The binder covers a mixed surface on its target, a copper ion binding protein from Cytophagales: one face of a helix, the loop leading into it, and a second loop near the far end of the chain.

Target sequence: MIDLKVSDWPGQSDIFQTVEFQTIELPVKGMTCSGCESHVTHAVGELAGVKEVKASYEKGNAIVKYDPDKVEKDKIVEAINKTGYKVVEKPNNQ

The loop supplies Gly30, Thr32 and Cys33. The helix runs on through Ser34, Gly35, Ser38, His39, His42 and Ala43 to Glu46, and Gly84 and Tyr85 sit alongside. Cys33 and Cys36 belong to a cysteine motif typical of copper-binding domains. The surface thus offers small residues, imidazole rings, exposed backbone and one acid.

Starting binder, a 66-residue minibinder: SPSSMTIDELVAAFERDIDKAVRAGNREAIDSVKRAFLFFAKKKPEADAKRGIDRFNDIVDAKMNS

Folding the sequences together gives this model.
Amino acid sequence: MIDLKVSDWPGQSDIFQTVEFQTIELPVKGMTCSGCESHVTHAVGELAGVKEVKASYEKGNAIVKYDPDKVEKDKIVEAINKTGYKVVEKPNNQ
Amino acid sequence: SPSSMTIDELVAAFERDIDKAVRAGNREAIDSVKRAFLFFAKKKPEADAKRGIDRFNDIVDAKMNS
Repeated sequence: MIDLKVSDWPGQSDIFQTVEFQTIELPVKGMTCSGCESHVTHAVGELAGVKEVKASYEKGNAIVKYDPDKVEKDKIVEAINKTGYKVVEKPNNQ
Repeated sequence: SPSSMTIDELVAAFERDIDKAVRAGNREAIDSVKRAFLFFAKKKPEADAKRGIDRFNDIVDAKMNS
């Protein structure tokens, strides 16, 4: 006798490939205007696997949501640096 | 969004940014604004891009010499 419960729904992870996005904040120097922010958001947004980019010259950062299976952080940094603005590293705490 | 702007809209939008950079005497900001403008302008049809780039360069030259 086969008795299937409603609670035995098949797992969704194998049927639907869920995209796990990562969010990073990158300190960026040299943005001075809204056009400069737009340059960064579009240059980074053209990378495959980048979901969302927010750049702020007032905060001096770019916040990037991306699929780490499609694009590496180093490629995101490279794309920003090619705009002529510079990703800077936080001070070393040593 | 600059990607949806016509070349004339791009020139107008970036004119404000270049004016601020020139008034501040900030050479690095001037170069950065030019670089951002070229990025968007080069995505337009070739004739529009050439016209826009020529016009923007004239605007920058006028501001630098005034």

Its helix 2 does most of the covering. Phe39 and Phe40 lie on target His39 and His42, Ala36 touches target His39, Val33 meets target Cys33, and Lys43 forms a salt bridge with target Glu46. From helix 1, Phe14 packs against target Gly35, while Asp17 touches target Cys33 and hydrogen-bonds to the backbone of target Gly35. The structures are computed, and the effect of each mutation is inferred from how a structure prediction model scores the interface; nothing here is measured.

The first mutant combines Asp17→His, Phe39→Ile and Phe40→Thr. It is a poorer predicted binder than the starting design, which remains the running best. Both phenylalanines pack on target His39 and His42, and Asp17 reaches the backbone of target Gly35. With all three replaced, the model finds no reliable placement. Losing two aromatic rings beside the histidines may contribute, but the mutations cannot be separated.

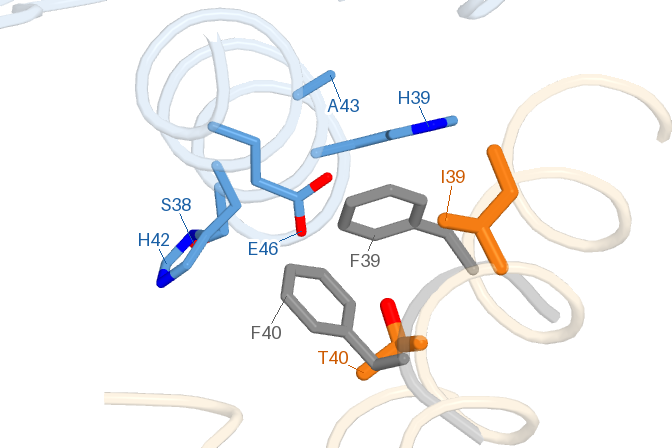
Phe39→Ile and Phe40→Thr laid onto the earlier pose, with the old side chains gray, the new ones orange and target residues including Ser38, His39 and His42 blue. Here and below, any dashes link polar atoms that lie close in one sampled model; a bond that most other predictions lack is treated as absent in the text.

The second mutant carries Arg35→Leu and Phe39→Tyr, and it outperforms the starting design in silico, so both mutations are carried forward. Leu35 keeps the contact with target Gly84 that Arg35 made. Tyr39 still packs on target His39 and His42, extends to target Ala43, and adds hydrogen bonds to target His42 and the backbone of target Ala43. A ring with a polar group probably suits this spot, although Ser1 loses its hydrogen bond to target His42 and the pair shares the credit.

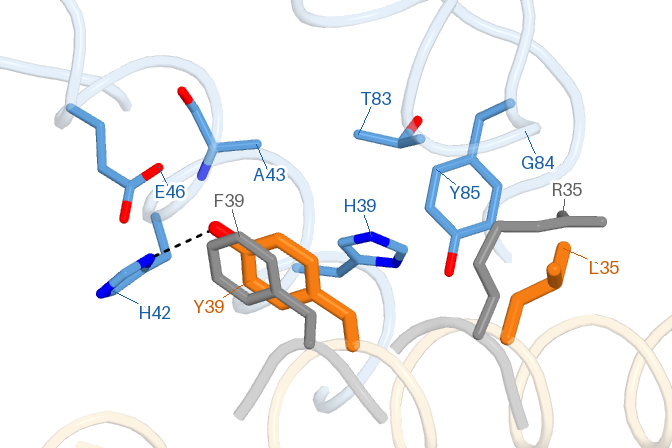
Phe39→Tyr and Arg35→Leu, with target residues including His39, His42, Ala43 and Gly84.

Next come Phe14→Tyr, Asp17→Ala and Ala36→Lys on the running best. This mutant is far inferior by the score and is dropped. Before the change, Phe14 packs on target Gly35, Asp17 on target Cys33 and Ala36 on target His39; afterwards no trustworthy pose remains. Lysine is much larger than alanine and brings charge to a close contact, which may be part of the trouble, but three mutations arrive at once.

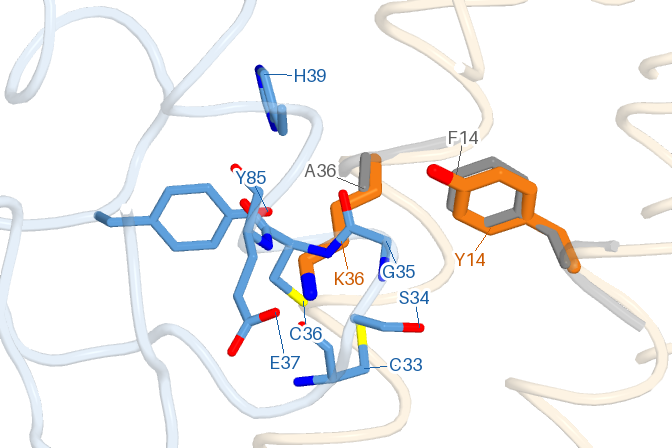
Ala36→Lys and Phe14→Tyr laid onto the earlier pose, with target residues including Cys33, Gly35 and His39.

Tyr39→Leu is a single mutation, and it is expected to hurt badly; Tyr39 stays. The tyrosine packs on target His39, His42 and Ala43 and hydrogen-bonds to target His42 and the backbone of target Ala43. Leucine has neither an aromatic ring nor a polar group, a likely reason that the predicted interface falls apart.

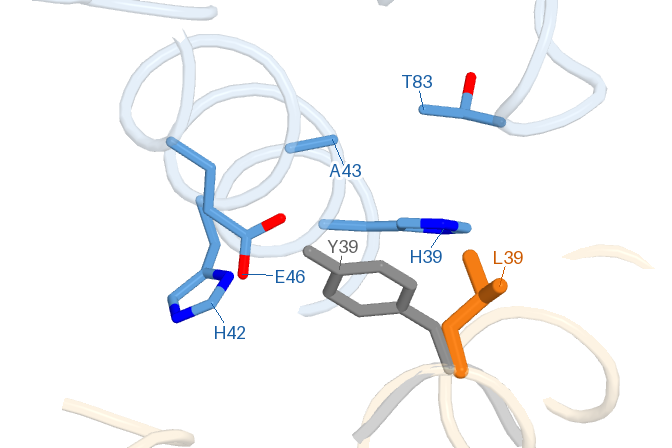
Tyr39→Leu laid onto the earlier pose, with target residues including His39, His42 and Ala43.

Leu35→Phe, also alone, underperforms the running best in silico by a wide margin, so Leu35 stays. Leucine rests on target Gly84, whereas the phenylalanine variant has no dependable pose. Both side chains are greasy, so the greater bulk of the rigid ring is the more plausible problem.

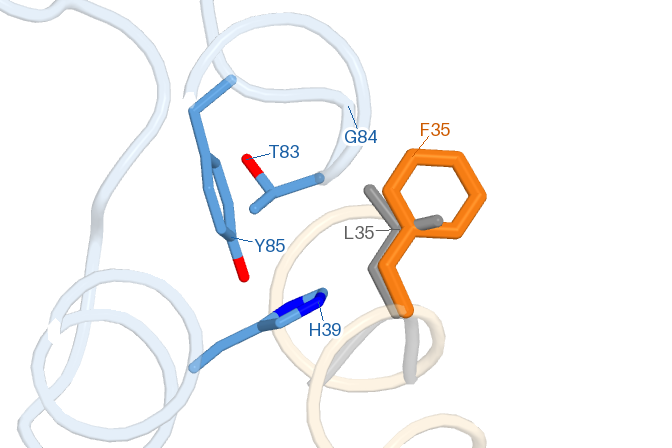
Leu35→Phe, with target residues His39, Thr83, Gly84 and Tyr85.

Ser32→Gly, Tyr39→Phe and Lys42→Leu are then tried together. The mutant is a poorer predicted binder, and none of the three is kept. Gly32 retains the backbone hydrogen bond to target Tyr85 but loses the side chain's hydrogen bond to the backbone of target Gly30 and its packing on target Thr32. Phe39 still covers target His39 and His42, without tyrosine's hydrogen bonds. Residue 42 has no steady target contact either way, and Ser3 picks up a hydrogen bond to target His42. The lost polar contacts probably matter, though their shares are unknown.

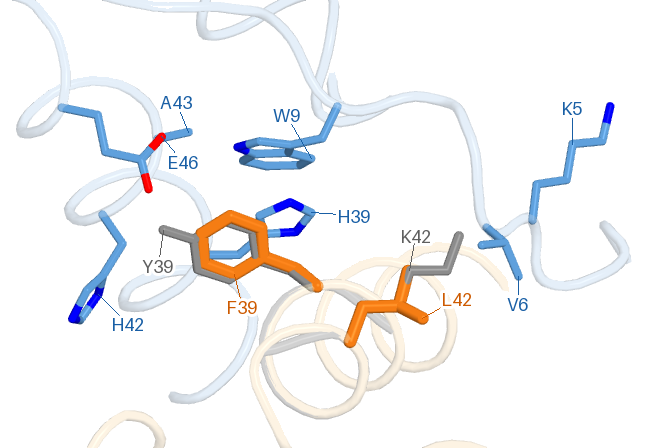
Tyr39→Phe and Lys42→Leu, with the old binder laid onto the new pose and target residues including His39, His42, Ala43 and Glu46.

Ser32→Pro revisits that helix 2 position by itself. It is superior by the score, and Pro32 joins the running best. The side chain's hydrogen bond to target Gly30 goes, but proline packs on both target Gly30 and Thr32, and the backbone hydrogen bond to target Tyr85 survives. The backbone of Ala29 also gains a hydrogen bond to target Thr32. Proline's larger nonpolar surface may repay the lost polar contact.

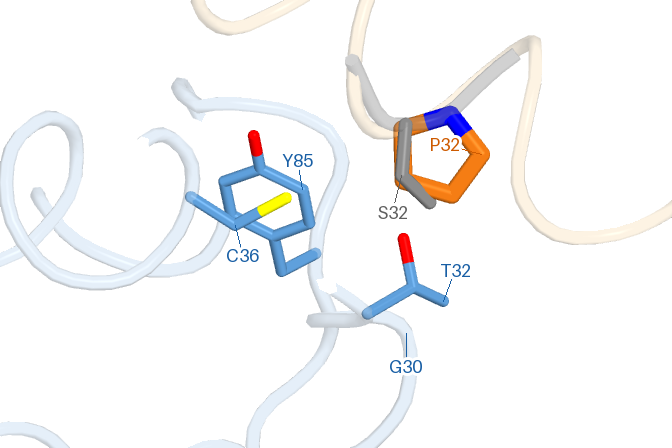
Ser32→Pro, with target residues Gly30, Thr32, Cys36 and Tyr85.

In the next mutant, Glu15→Asp shortens an acidic side chain on helix 1. It is an even match for the running best by the score, and Glu15 is retained. Neither residue makes a steady target contact, and the charge is the same, so little change is unsurprising.

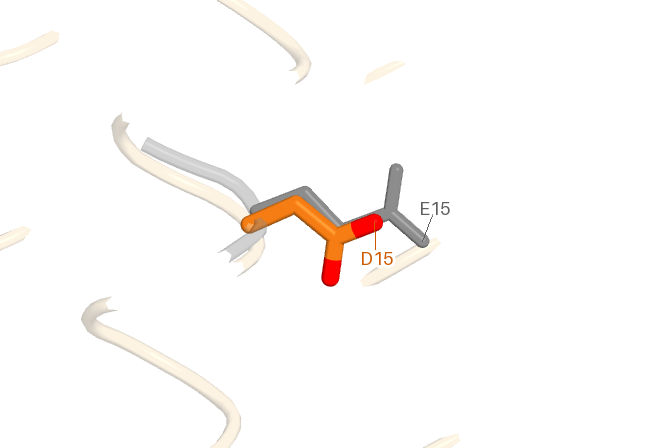
Glu15→Asp, with no target residue close enough to be drawn.

Ser3→Leu, Arg16→Ala and Lys34→Tyr form the following mutant. It is a far better predicted binder, and all three mutations are carried forward. Ser3 only grazes target His42, while Leu3 packs on it, a contact that suits a larger nonpolar side chain. Residues 16 and 34 have no steady target contact before or after. Asp17 regains its hydrogen bond to the backbone of target Gly35, yet Pro2 loses its packing on target Ser38 and Ala29 its contacts with target Thr32. The contacts do not show which mutation drives the gain.

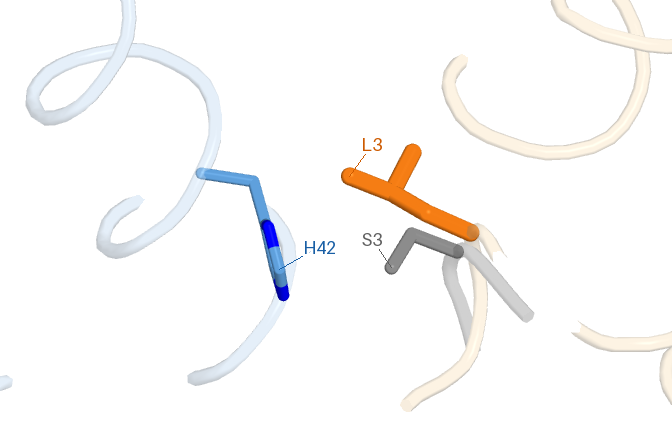
Ser3→Leu, with target residue His42.

Asp17→Ile and Ala29→Gly, made together, are expected to hurt severely, and the running best is unchanged. Asp17 packs on target Cys33 and hydrogen-bonds to the backbone of target Gly35; isoleucine can pack but cannot replace that bond. Ala29 makes only a marginal contact with target Thr32. The loss at Asp17 looks the likelier cause, though the pair is not separated.

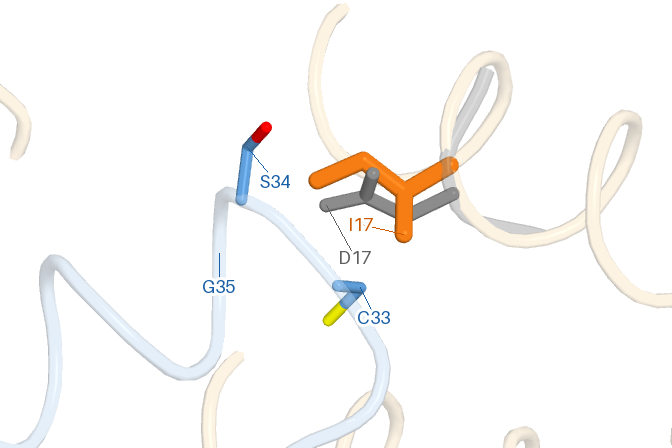
Asp17→Ile laid onto the earlier pose, with target residues Cys33, Ser34 and Gly35.

Pro2→Asp, Pro32→Glu and Ala36→Gly make up another mutant, one that is greatly inferior by the score and is set aside. Pro2 only skims target Ser38 and His42. Pro32, by contrast, packs on target Thr32 and Tyr85 and keeps its backbone hydrogen bond to the latter, while Ala36 packs on target Gly35 and His39. Placing a charge at 32 and removing a methyl group at 36 may both cost contact, but with no reliable pose their effects stay entangled.

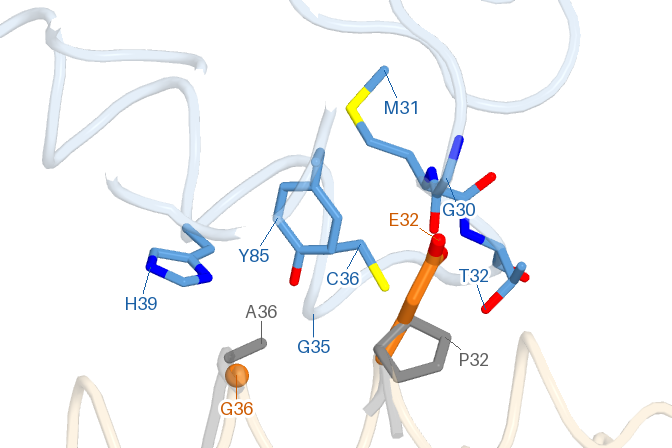
Pro32→Glu and Ala36→Gly laid onto the earlier pose, with target residues including Thr32, Gly35, His39 and Tyr85.

Ser1→Gly, Leu3→Arg and Lys20→Leu come next. The mutant underperforms heavily in silico, and the running best stands. Arg3 still packs on target His42, and Ser1 had only a faint contact there. Lys20 gives up more: its hydrogen bonds to the backbone of target Thr32 and to target Tyr57 vanish with leucine, which has no polar group to make them. Asp17 also loses its bond to target Gly35, while Ala29 and Pro32 gain packing on target Thr32 and Gly30.

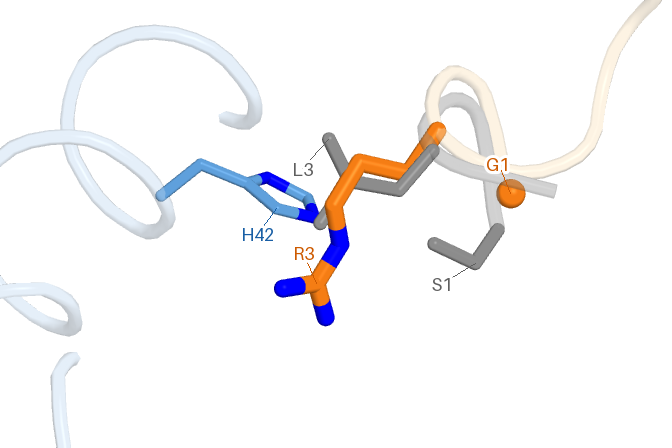
Leu3→Arg and Ser1→Gly, with target residue His42.

Phe40→His changes one ring for another, and it is a much poorer predicted binder; Phe40 remains. Phenylalanine packs on target Ser38, His39 and His42. Histidine is aromatic too, but smaller and more polar, which may weaken that packing. The model gives no dependable pose.

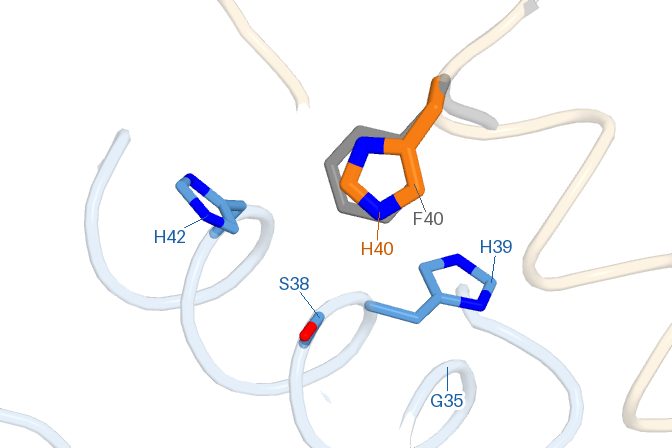
Phe40→His laid onto the earlier pose, with target residues Gly35, Ser38, His39 and His42.

Lys20→Gly tests the lysine alone. It is expected to hurt greatly, so Lys20 is kept. Both of its hydrogen bonds, to the backbone of target Thr32 and to target Tyr57, disappear because glycine has no side chain to form them. Asp17 loses its bond to target Gly35 as well. New contacts from Pro2 to target Ser38 and from Ala29 to target Thr32 do not make up the difference.

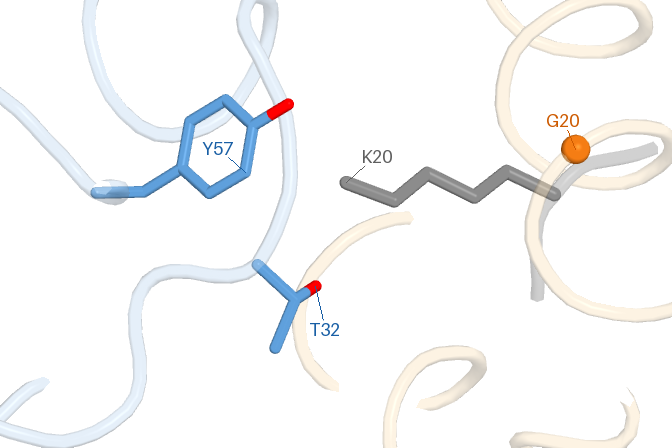
Lys20→Gly, with target residues Thr32 and Tyr57.

Phe40→Lys returns to the aromatic position, and by the score it is far inferior to the running best, which keeps its phenylalanine. The ring's packing on target Ser38, His39 and His42 gives way to an unreliable pose. A charged, flexible chain is probably a weak substitute for a nonpolar ring here.

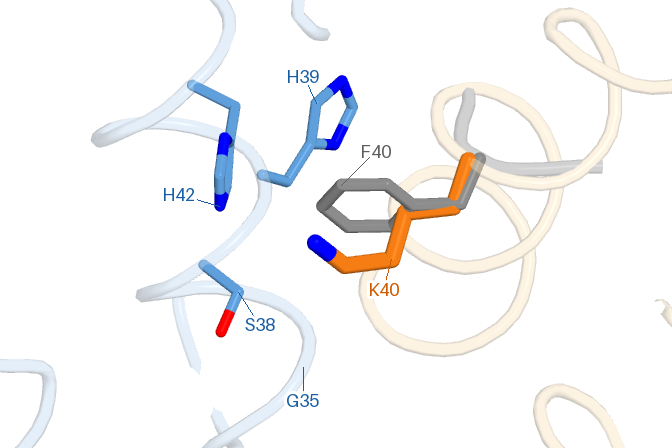
Phe40→Lys laid onto the earlier pose, with target residues Gly35, Ser38, His39 and His42.

Ala36→Leu enlarges a small helix 2 residue. The mutant substantially underperforms in silico, and Ala36 stays. Alanine packs on target Gly35 and His39; leucine is just as nonpolar but bulkier, so crowding is a reasonable inference, even if the uncertain pose cannot confirm it.

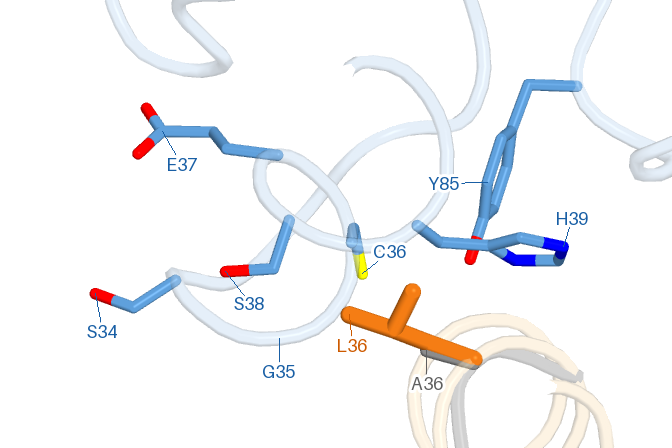
Ala36→Leu laid onto the earlier pose, with target residues including Gly35, Ser38 and His39.

Leu3→Glu and Asp17→Ala are paired in the next mutant, a far poorer predicted binder that is not adopted. Leu3 packs on target His42, and Asp17 touches target Cys33 and bonds to the backbone of target Gly35. Alanine cannot make that hydrogen bond, and glutamate swaps a nonpolar contact for a charge. Either could contribute.

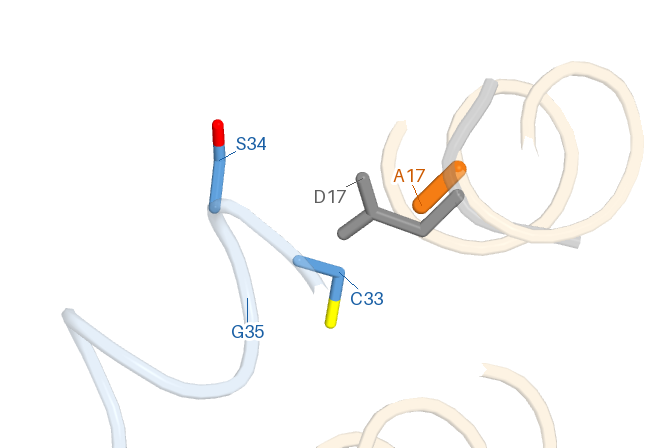
Asp17→Ala laid onto the earlier pose, with target residues Cys33, Ser34 and Gly35.

Pro32→Leu is expected to hurt strongly, leaving Pro32 in place. Proline packs on target Thr32 and Tyr85 and keeps a backbone hydrogen bond to target Tyr85. Leucine is also nonpolar, so greasiness alone does not appear to be enough; proline's compact shape may matter.

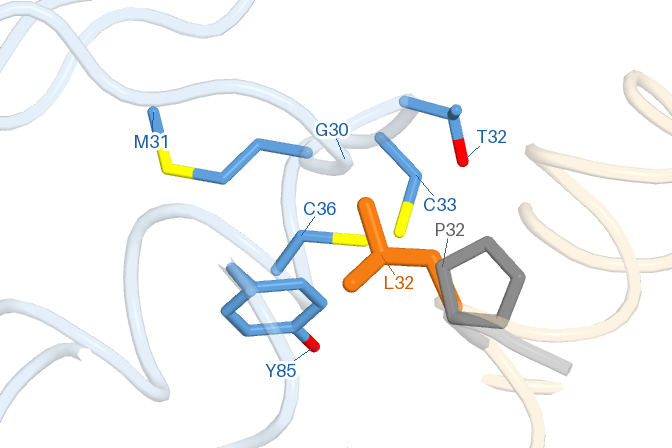
Pro32→Leu laid onto the earlier pose, with target residues including Gly30, Thr32, Cys33 and Tyr85.

Ser1→Gly and Asp17→Glu form the last mutant, which is markedly inferior by the score and is rejected. Ser1 barely meets target His42. Glutamate keeps the negative charge of Asp17 but is longer, which may upset its contacts with target Cys33 and Gly35; again, the two mutations are not separated.

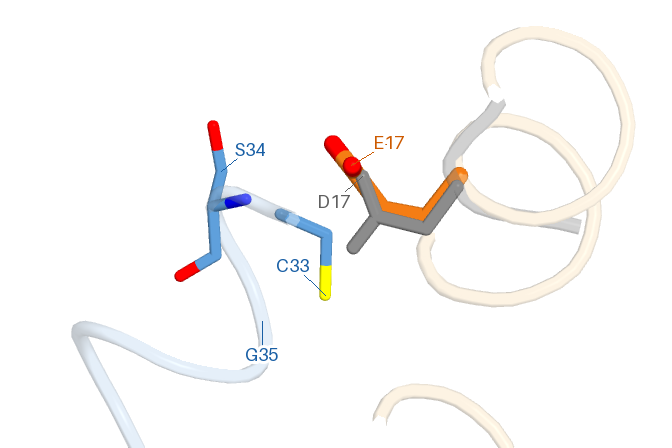
Asp17→Glu laid onto the earlier pose, with target residues Cys33, Ser34 and Gly35.

The overall best is therefore the mutant that brought in Leu3, Ala16 and Tyr34, on top of Leu35, Tyr39 and Pro32. It is a far better predicted binder than the starting design.

Final binder: SPLSMTIDELVAAFEADIDKAVRAGNREAIDPVYLAFLYFAKKKPEADAKRGIDRFNDIVDAKMNS

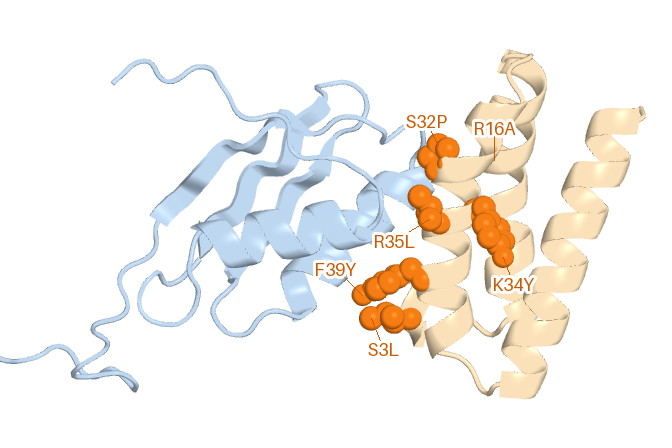
The whole final complex, with the target pale blue, the binder pale orange and the side chains that differ from the start shown as orange spheres.

What the predictions favor on this target is a closely fitted helix 2 supported by a few polar anchors. Position 40 wants phenylalanine against target His39 and His42; histidine and lysine each fail there alone. Position 39 favors tyrosine, which pairs ring packing with hydrogen bonds to the target helix, including one to Glu46 in the final model. Leucine fails there alone, and phenylalanine does worse in company. Position 36 should stay small, since leucine is strongly disfavored, and position 35 suits leucine better than phenylalanine. Position 32 favors proline over serine or leucine.

On helix 1, Lys20 should keep its hydrogen bonds to target Thr32 and Tyr57, as its loss alone is costly. Asp17 looks valuable for reaching the backbone of target Gly35, but every replacement came with other mutations, so that lesson is less certain. The same caution applies to a nonpolar Leu3 over target His42. The main things to avoid are extra bulk at 35 and 36, loss of the aromatic ring at 39 or 40, and removal of the lysine at 20.